Designing a minibinder for a DUF1801 domain-containing protein

The target, a DUF1801 domain-containing protein from a Chloroflexota bacterium, or possibly one domain of it: MADSAALEAGVNRLLEEHPPGLQAIERALRATIQAAFPSAIEQVDFGNKLIAFGHSMKIRGLLFAIIAHKEHVNLQLADGADLADPTGLIEGTGKRIRHVKIRSVEAASSPGVVALILAQLAARPAA

The starting binder, 66 residues long: QEEPDLLVFLLGGIESGEKGTEEEEKDTFKKLYESFGSPEEAIKIMKEYSNSEKLIKRFEEFLKKQ

Predicted starting complex, target first:
Amino acid sequence: MADSAALEAGVNRLLEEHPPGLQAIERALRATIQAAFPSAIEQVDFGNKLIAFGHSMKIRGLLFAIIAHKEHVNLQLADGADLADPTGLIEGTGKRIRHVKIRSVEAASSPGVVALILAQLAARPAA
Amino acid sequence: QEEPDLLVFLLGGIESGEKGTEEEEKDTFKKLYESFGSPEEAIKIMKEYSNSEKLIKRFEEFLKKQ
């Protein structure tokens, strides 16, 4: 029994309840994160309706989350308040955690989003 | 400890109003209170991640009722 099968089943159960357009965006964003961060520990949290990615699931090891909203998908960035954002994609008001609103499958793999994912990885390396 | 730490990703939604119903806020506060072992530690984390004095005050008031 592989843990990856349980993870995929959990991702599918979470995403299947979303409108098809949002589900497509979430899957594209997940693939973008996985491509940039192949060593990610990934966890579905049904109670909070998110998918988390990190070096660990502890607060200092968490890097990203995917959270669906009514008409867009948020990429949460653990250090978003401190990342360089030359194209102005980062939104939010938190002291550390900020987000990017993603409204299309194409945007989920855009160069701007990829650059922010890489910047977050660089800002919070593995312990 | 593992699941409680994920809750910090939700604070941004509460502050922005995207997920800030009173019911959702209270549920998040309860999870934070239960997750960090003491009210003092929970308040420290809330202050580390939030710019909102109003949100922090509401959390402190919630803790007094526990």

The site is a face of the target's strands, with hydrophobic residues such as Leu50, Phe64, Ala65 and Ile67 beside polar Asn74, Gln76 and His99. Around them lie Lys58, Ile59 and a loop carrying Lys95, Arg96 and Ile97. The starting binder has no reliable placement on the target. All structures and all shifts in binding described here are computed, and none has been checked by measurement. Each round alters the best design so far and is compared with it.

Round 1. The change p.Gly12Asp, in the binder's first helix, is predicted to bind far better. The binder now takes a defined position, with Asp12 hydrogen bonding to the target's Gln76 and His99 and resting against Ile97, Arg98 and His99. Glycine has no side chain to offer these partners, so the carboxylate probably supplies a polar anchor. The change is kept.

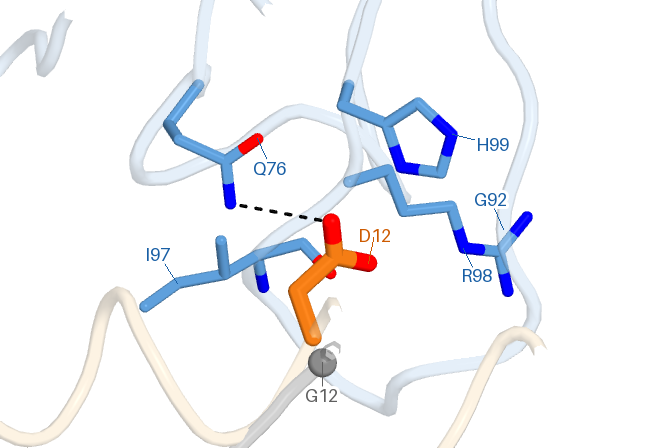
Binder p.Gly12Asp near target Gln76, Arg98 and His99, with the old side chain gray, the new one orange and target residues blue. These views use one predicted model apiece and draw its polar contacts as dashes; a bond that most other predictions lack is treated as absent in the text.

Round 2. With p.Phe9Tyr in the first helix and p.Glu18Asn in the following loop, the modelled interaction gets weaker. Phe9 lies among the target's Leu62, Phe64, Ala65, Gln76 and Ile97, whereas Tyr9 only grazes Leu50 and Ile67. Glu18 hydrogen bonds to target His72 and Asn74 and forms a salt bridge with Lys101; the shorter, neutral Asn18 merely brushes His69. Either loss could be responsible, and both changes are dropped.

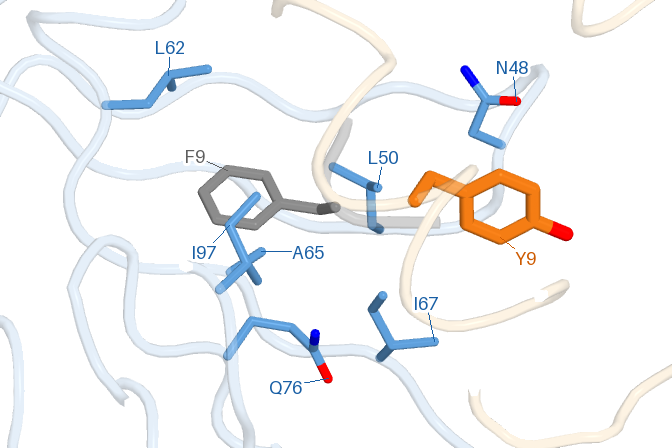
Binder p.Phe9Tyr among target Leu50, Leu62, Ala65, Ile67 and Ile97.

Round 3. Together, p.Glu3Ala in the N-terminal loop and p.Gly13Leu in the first helix are expected to help. Leu13 packs against the target's Ile67 and His69, where glycine made no lasting contact, while Ala3 gives up most of glutamate's contact with target Met57. Binder Glu48 also loses its salt bridge to target Arg96. Covering hydrophobic surface with leucine is a plausible source of the gain, though the pair is not separated. Both carry forward.

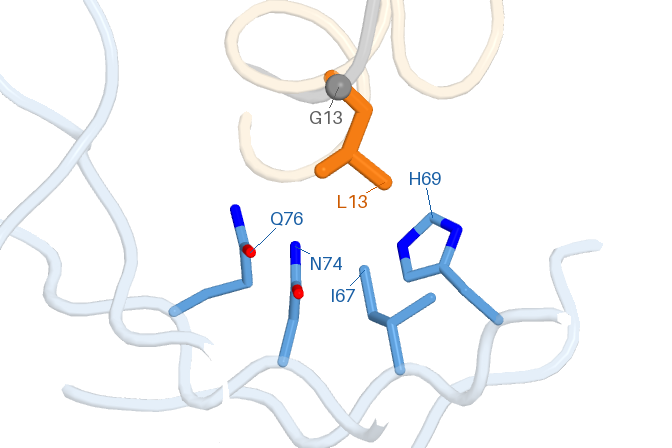
Binder p.Gly13Leu beside target Ile67, His69, Asn74 and Gln76.

Round 4. The first-helix change p.Asp5Leu is computed to be unfavorable. Asp5 lies against the target's Lys58 and Ile59 and hydrogen bonds to the Ile59 backbone. Leucine keeps only the packing on Ile59. This suggests that the spot rewards a hydrogen-bond acceptor more than added hydrophobic bulk, and Asp5 stays.

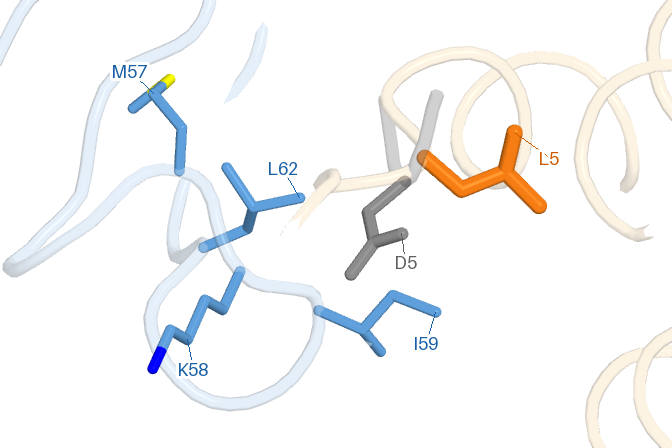
Binder p.Asp5Leu near target Met57, Lys58, Ile59 and Leu62.

Round 5. Under p.Phe9Thr, the modelled interface deteriorates sharply. The binder no longer settles into a dependable position. Threonine is small and partly polar, and probably cannot fill the pocket that the phenyl ring occupies among the target's Leu62, Phe64, Ala65 and Ile97. Because the change is made alone, it shows directly how much the model depends on Phe9, which is retained.

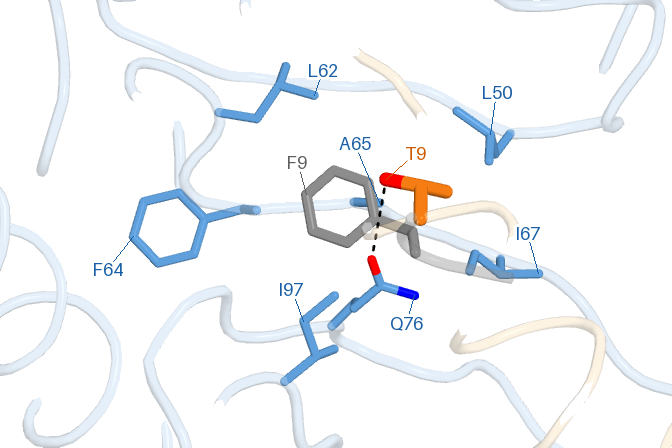
Binder p.Phe9Thr among target Leu62, Phe64, Ala65 and Ile97.

Round 6. Pairing p.Phe9Tyr with p.Glu48Phe, in the third helix, is expected to hurt. This time Tyr9 stays in the pocket and adds hydrogen bonds to the backbone of target Leu63 and Phe64. Phe48 packs against target Arg96 and bonds to it through its own backbone, where glutamate made only slight contact. The contacts do not explain the decline, although burying a hydroxyl may cost more than its bonds repay. Neither change is kept.

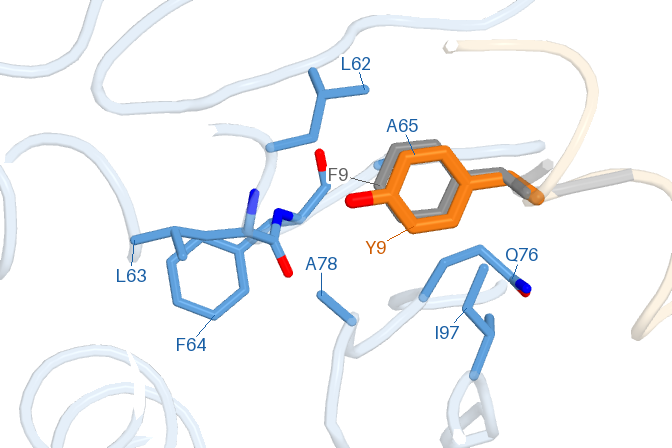
Binder p.Phe9Tyr beside target Leu62, Leu63, Phe64 and Gln76.

Round 7. A design with p.Asp12Met and p.Glu48Trp is predicted to bind much worse. No trustworthy placement remains. Methionine cannot reproduce Asp12's hydrogen bonds to the target's Gln76 and His99, a likely cause in light of round 1. The bulky tryptophan, replacing a residue near target Lys95 and Arg96, may also contribute. Both are discarded.

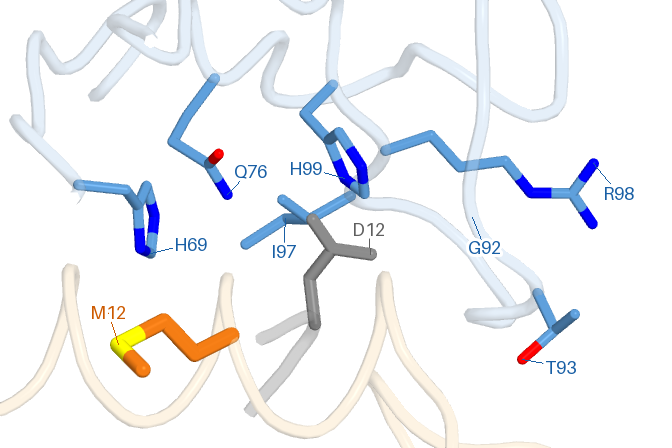
Binder p.Asp12Met, overlaid on the earlier design's pose, near target Gln76, Arg98 and His99.

Round 8. The modelled interaction gets far weaker with p.Phe9Leu and p.Glu15Leu, both in the first helix. The binder's position becomes uncertain. Leu9 is hydrophobic but lacks the broad, flat ring, and Leu15 cannot make glutamate's side-chain hydrogen bond to the target's Thr93. Poorer filling of the pocket would fit round 5, but the effects cannot be separated. The pair is set aside.

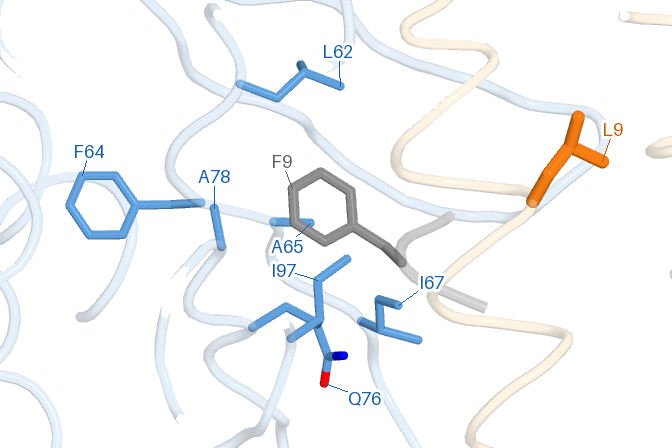
Binder p.Phe9Leu, overlaid on the earlier design's pose, among target Leu62, Phe64, Ala65 and Ile97.

Round 9. In the N-terminal loop, p.Ala3Leu leaves predicted binding about the same. Leucine rests on the target's Gln43 and Met57, which alanine hardly reaches, and binder Glu48 regains its salt bridge with target Arg96. Extra contact at a probably flexible chain end seems to be worth little. Ala3 remains.

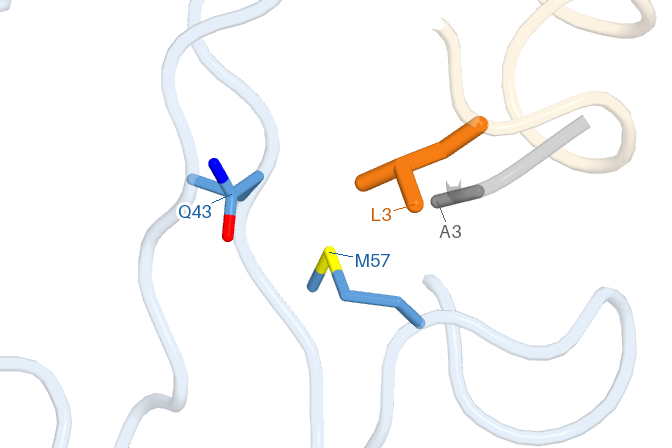
Binder p.Ala3Leu next to target Gln43 and Met57.

Round 10. The changes p.Glu15Asp and p.Glu48Arg are computed to be roughly neutral. Asp15 preserves hydrogen bonding to the target's Thr93. Arg48 gains packing and a backbone hydrogen bond with target Arg96, but brings two positive charges close together. Gains and costs may cancel, or both positions may simply be tolerant. Neither change is adopted.

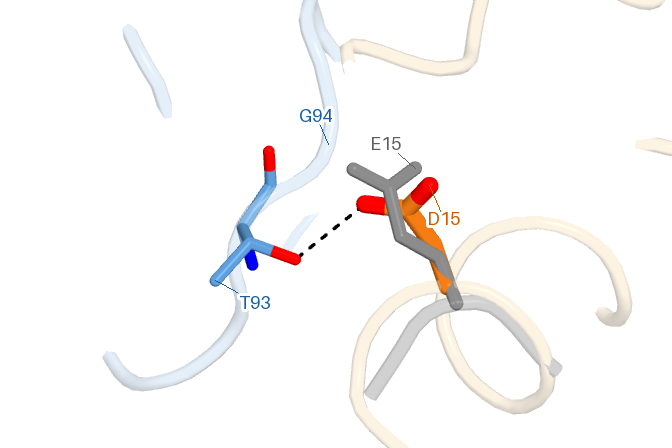
Binder p.Glu15Asp beside target Thr93 and Gly94.

Round 11. Two loop changes, p.Glu18Ser and p.Ser50Glu, are expected to hurt badly. The model cannot place this binder with confidence. Glu18 hydrogen bonds to the target's His69, Asn74 and His99 and pairs with Lys101, while Ser50 only skims target Lys95. Serine lacks glutamate's reach and charge, so position 18 is the likelier cause, though Glu50 is not tested alone. Both are rejected.

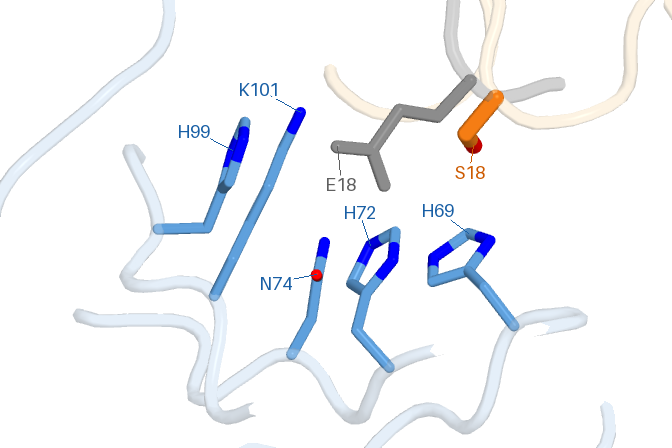
Binder p.Glu18Ser, overlaid on the earlier design's pose, near target His69, Asn74, His99 and Lys101.

Round 12. With p.Asp5Glu and p.Leu6Ala in the first helix, the modelled interface improves. The longer Glu5 keeps the hydrogen bond to the target's Ile59 backbone and adds a salt bridge with Lys58. Ala6 gives up leucine's contacts with target Asp45 and Ala52, keeps Leu62 and touches Leu50. Binder Phe9 now also meets target Leu63 and Ala78, and the backbone of binder Ala3 bonds to target Asp45. The new charge pair may help, as may a closer seating of the helix. Both changes enter the best design so far.

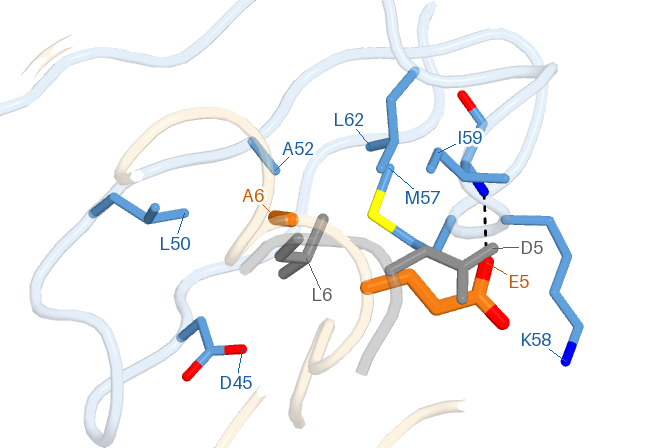
Binder p.Asp5Glu and p.Leu6Ala near target Asp45, Leu50, Lys58, Ile59 and Leu62.

Round 13. The combination of p.Phe9Arg and p.Glu48Arg is computed to be strongly unfavorable. The binder loses its defined position. Arg9 would put a charge into a largely nonpolar pocket, and Arg48 replaces a salt bridge to the target's Arg96 with a like charge. Since Arg48 is tolerated in round 10, Arg9 is the stronger suspect. Neither carries forward.

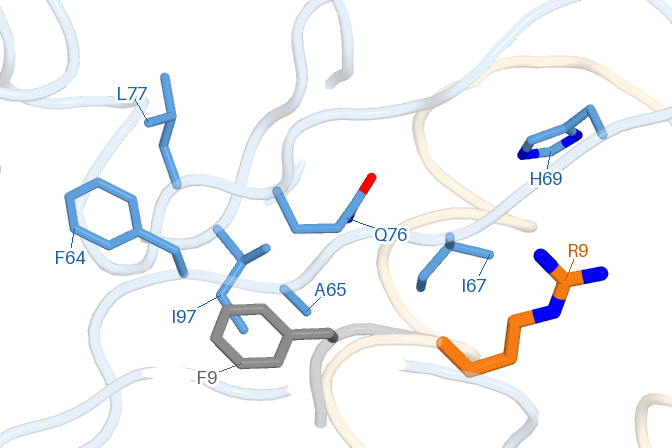
Binder p.Phe9Arg, overlaid on the earlier design's pose, among target Phe64, Ala65, Ile67 and Ile97.

Round 14. Making p.Phe9Leu with the loop change p.Asn51Gln gives a design predicted to bind far worse. Leu9 still touches the target's Ala65, Ala78 and Ile97, but loses the packing on Leu62, Leu63, Phe64 and Gln76. Gln51 repeats asparagine's hydrogen bond to the target's Thr93 backbone and its contact with Lys95. That points to an underfilled pocket, and the pair is dropped.

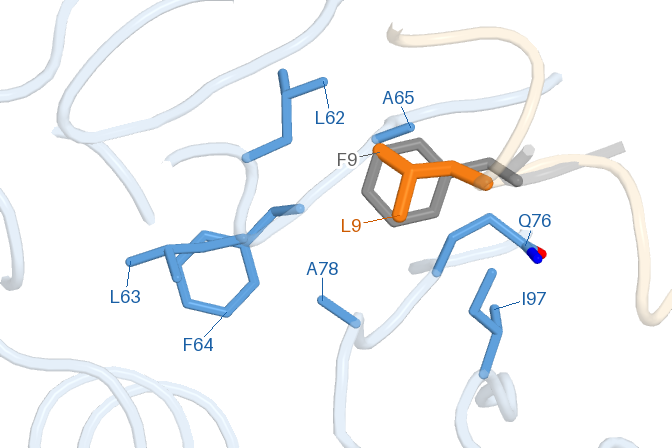
Binder p.Phe9Leu among target Leu62, Phe64, Ala65, Ala78 and Ile97.

Round 15. The modelled interaction gets stronger with p.Leu7Val in the first helix and p.Lys47Glu in the third. Position 7 scarcely touches the target's Asn48 either way, and position 47 keeps its backbone hydrogen bond to target Lys95. Elsewhere, binder Glu18 gains a backbone bond to target His69, while binder Glu15 and Lys31 lose bonds to target Thr93 and Asn48. The contacts give no clear explanation, though a negative charge may suit the region around target Lys95 and Arg96. Both changes are kept.

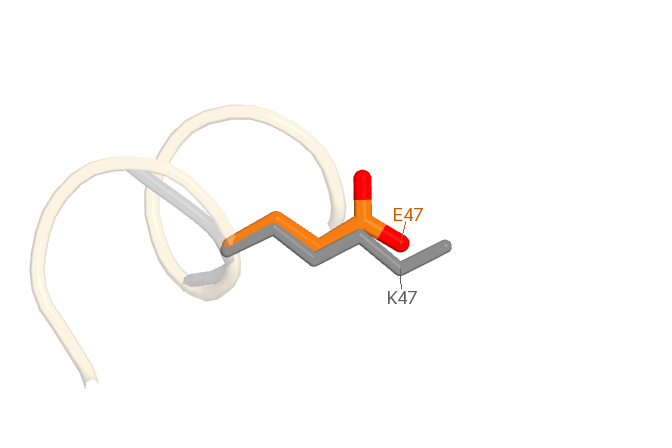
Binder p.Lys47Glu, with no target residue close enough to be drawn.

Round 16. After p.Asp12Glu, the modelled interaction is essentially unchanged. Glutamate makes the same hydrogen bonds to the target's Gln76 and His99 and the same packing, although binder Phe9 and Glu18 shed some contacts. The carboxylate appears to matter more than the exact length of the side chain. Asp12 stays.

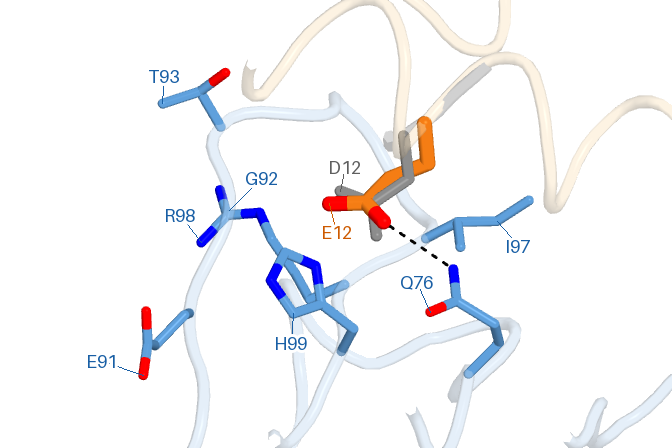
Binder p.Asp12Glu near target Gln76, Ile97, Arg98 and His99.

Round 17. The modelled interface deteriorates with p.Phe9Trp and p.Leu13Glu. Trp9 extends to the target's Leu50 and Leu77 but loses the backbone hydrogen bond to Gln76. Glu13 keeps contact with target Ile67 and trades packing on Gln76 and His99 for hydrogen bonds to His69 and Asn74. The larger ring may displace the helix, or the charge may sit poorly against Ile67. More contacts need not mean a better fit, and both changes are discarded.

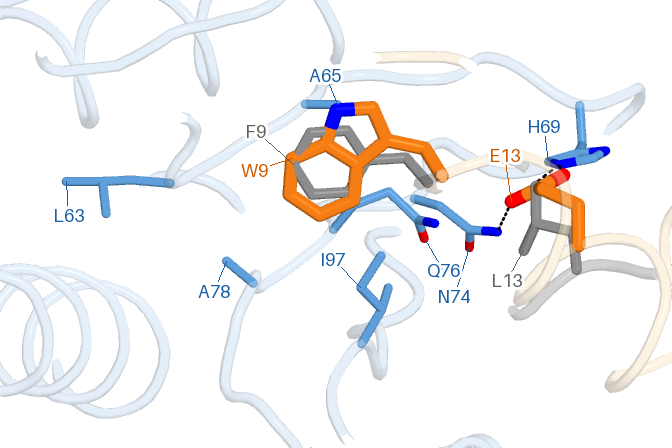
Binder p.Phe9Trp and p.Leu13Glu near target Ala65, His69, Asn74, Gln76 and Ile97.

Round 18. The first-helix change p.Leu10Lys is expected neither to help nor to hurt appreciably. Lysine lies against the target's Asn48 just as leucine does, with small shifts in contacts elsewhere. Tolerance of such different side chains suggests a partly exposed position. Leu10 is retained.

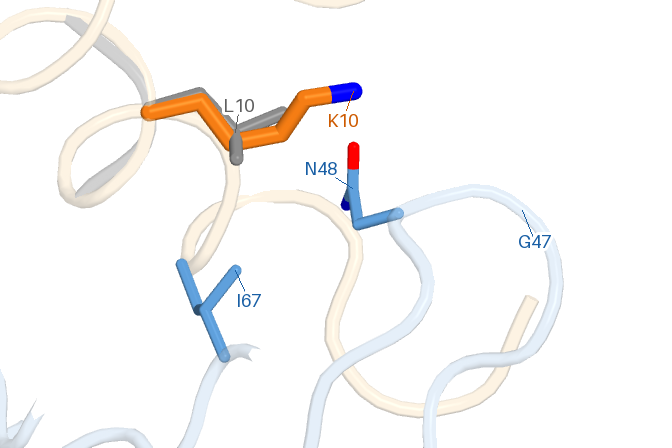
Binder p.Leu10Lys near target Gly47, Asn48 and Ile67.

The best design overall comes from round 15 and carries p.Glu3Ala, p.Asp5Glu, p.Leu6Ala, p.Leu7Val, p.Gly12Asp, p.Gly13Leu and p.Lys47Glu. It is predicted to bind far better than the start, with a confidently modelled interface.

Its sequence: QEAPEAVVFLLDLIESGEKGTEEEEKDTFKKLYESFGSPEEAIKIMEEYSNSEKLIKRFEEFLKKQ

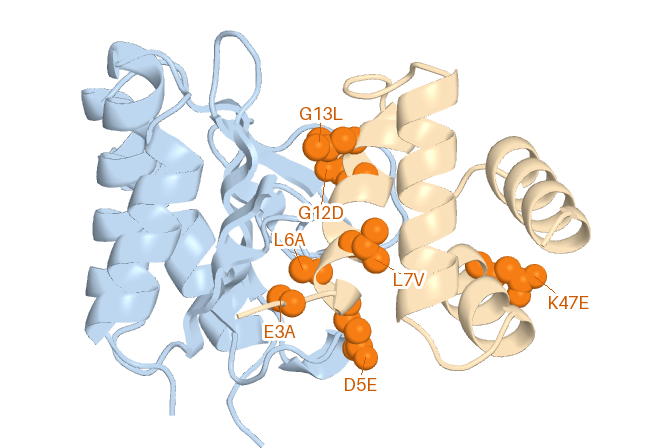
The whole final complex, with the target pale blue, the binder pale orange and side chains that differ from the start as orange spheres.

The predictions favor a helix laid across the target's strands and held by an aromatic ring and a carboxylate. Binder position 9 suits phenylalanine, in the pocket of target Leu62, Phe64, Ala65, Ala78 and Ile97. Position 12 suits aspartate or glutamate, facing target Gln76 and His99. On either side, the models favor an acid at position 5 for target Lys58 and the Ile59 backbone, and glutamate at 18 for target His69, Asn74, His99 and Lys101. Leucine at 13, covering target Ile67, and alanine at 6 also belong to improved designs, though each is tested only alongside another change.

The binder's third helix and following loop add support: Tyr49 rests on target Ile59, Arg96 and Ile97, Glu48 pairs with target Arg60 and Arg96, and Asn51 bonds to the target's Thr93 backbone. Binder positions 3 and 10 appear tolerant. The predictions argue against replacing Phe9, since every design that does so fares worse, whether the substitute is smaller, larger, more polar or charged. They likewise disfavor removing the acids at 5, 12 and 18, with the evidence at 18 coming only from paired changes.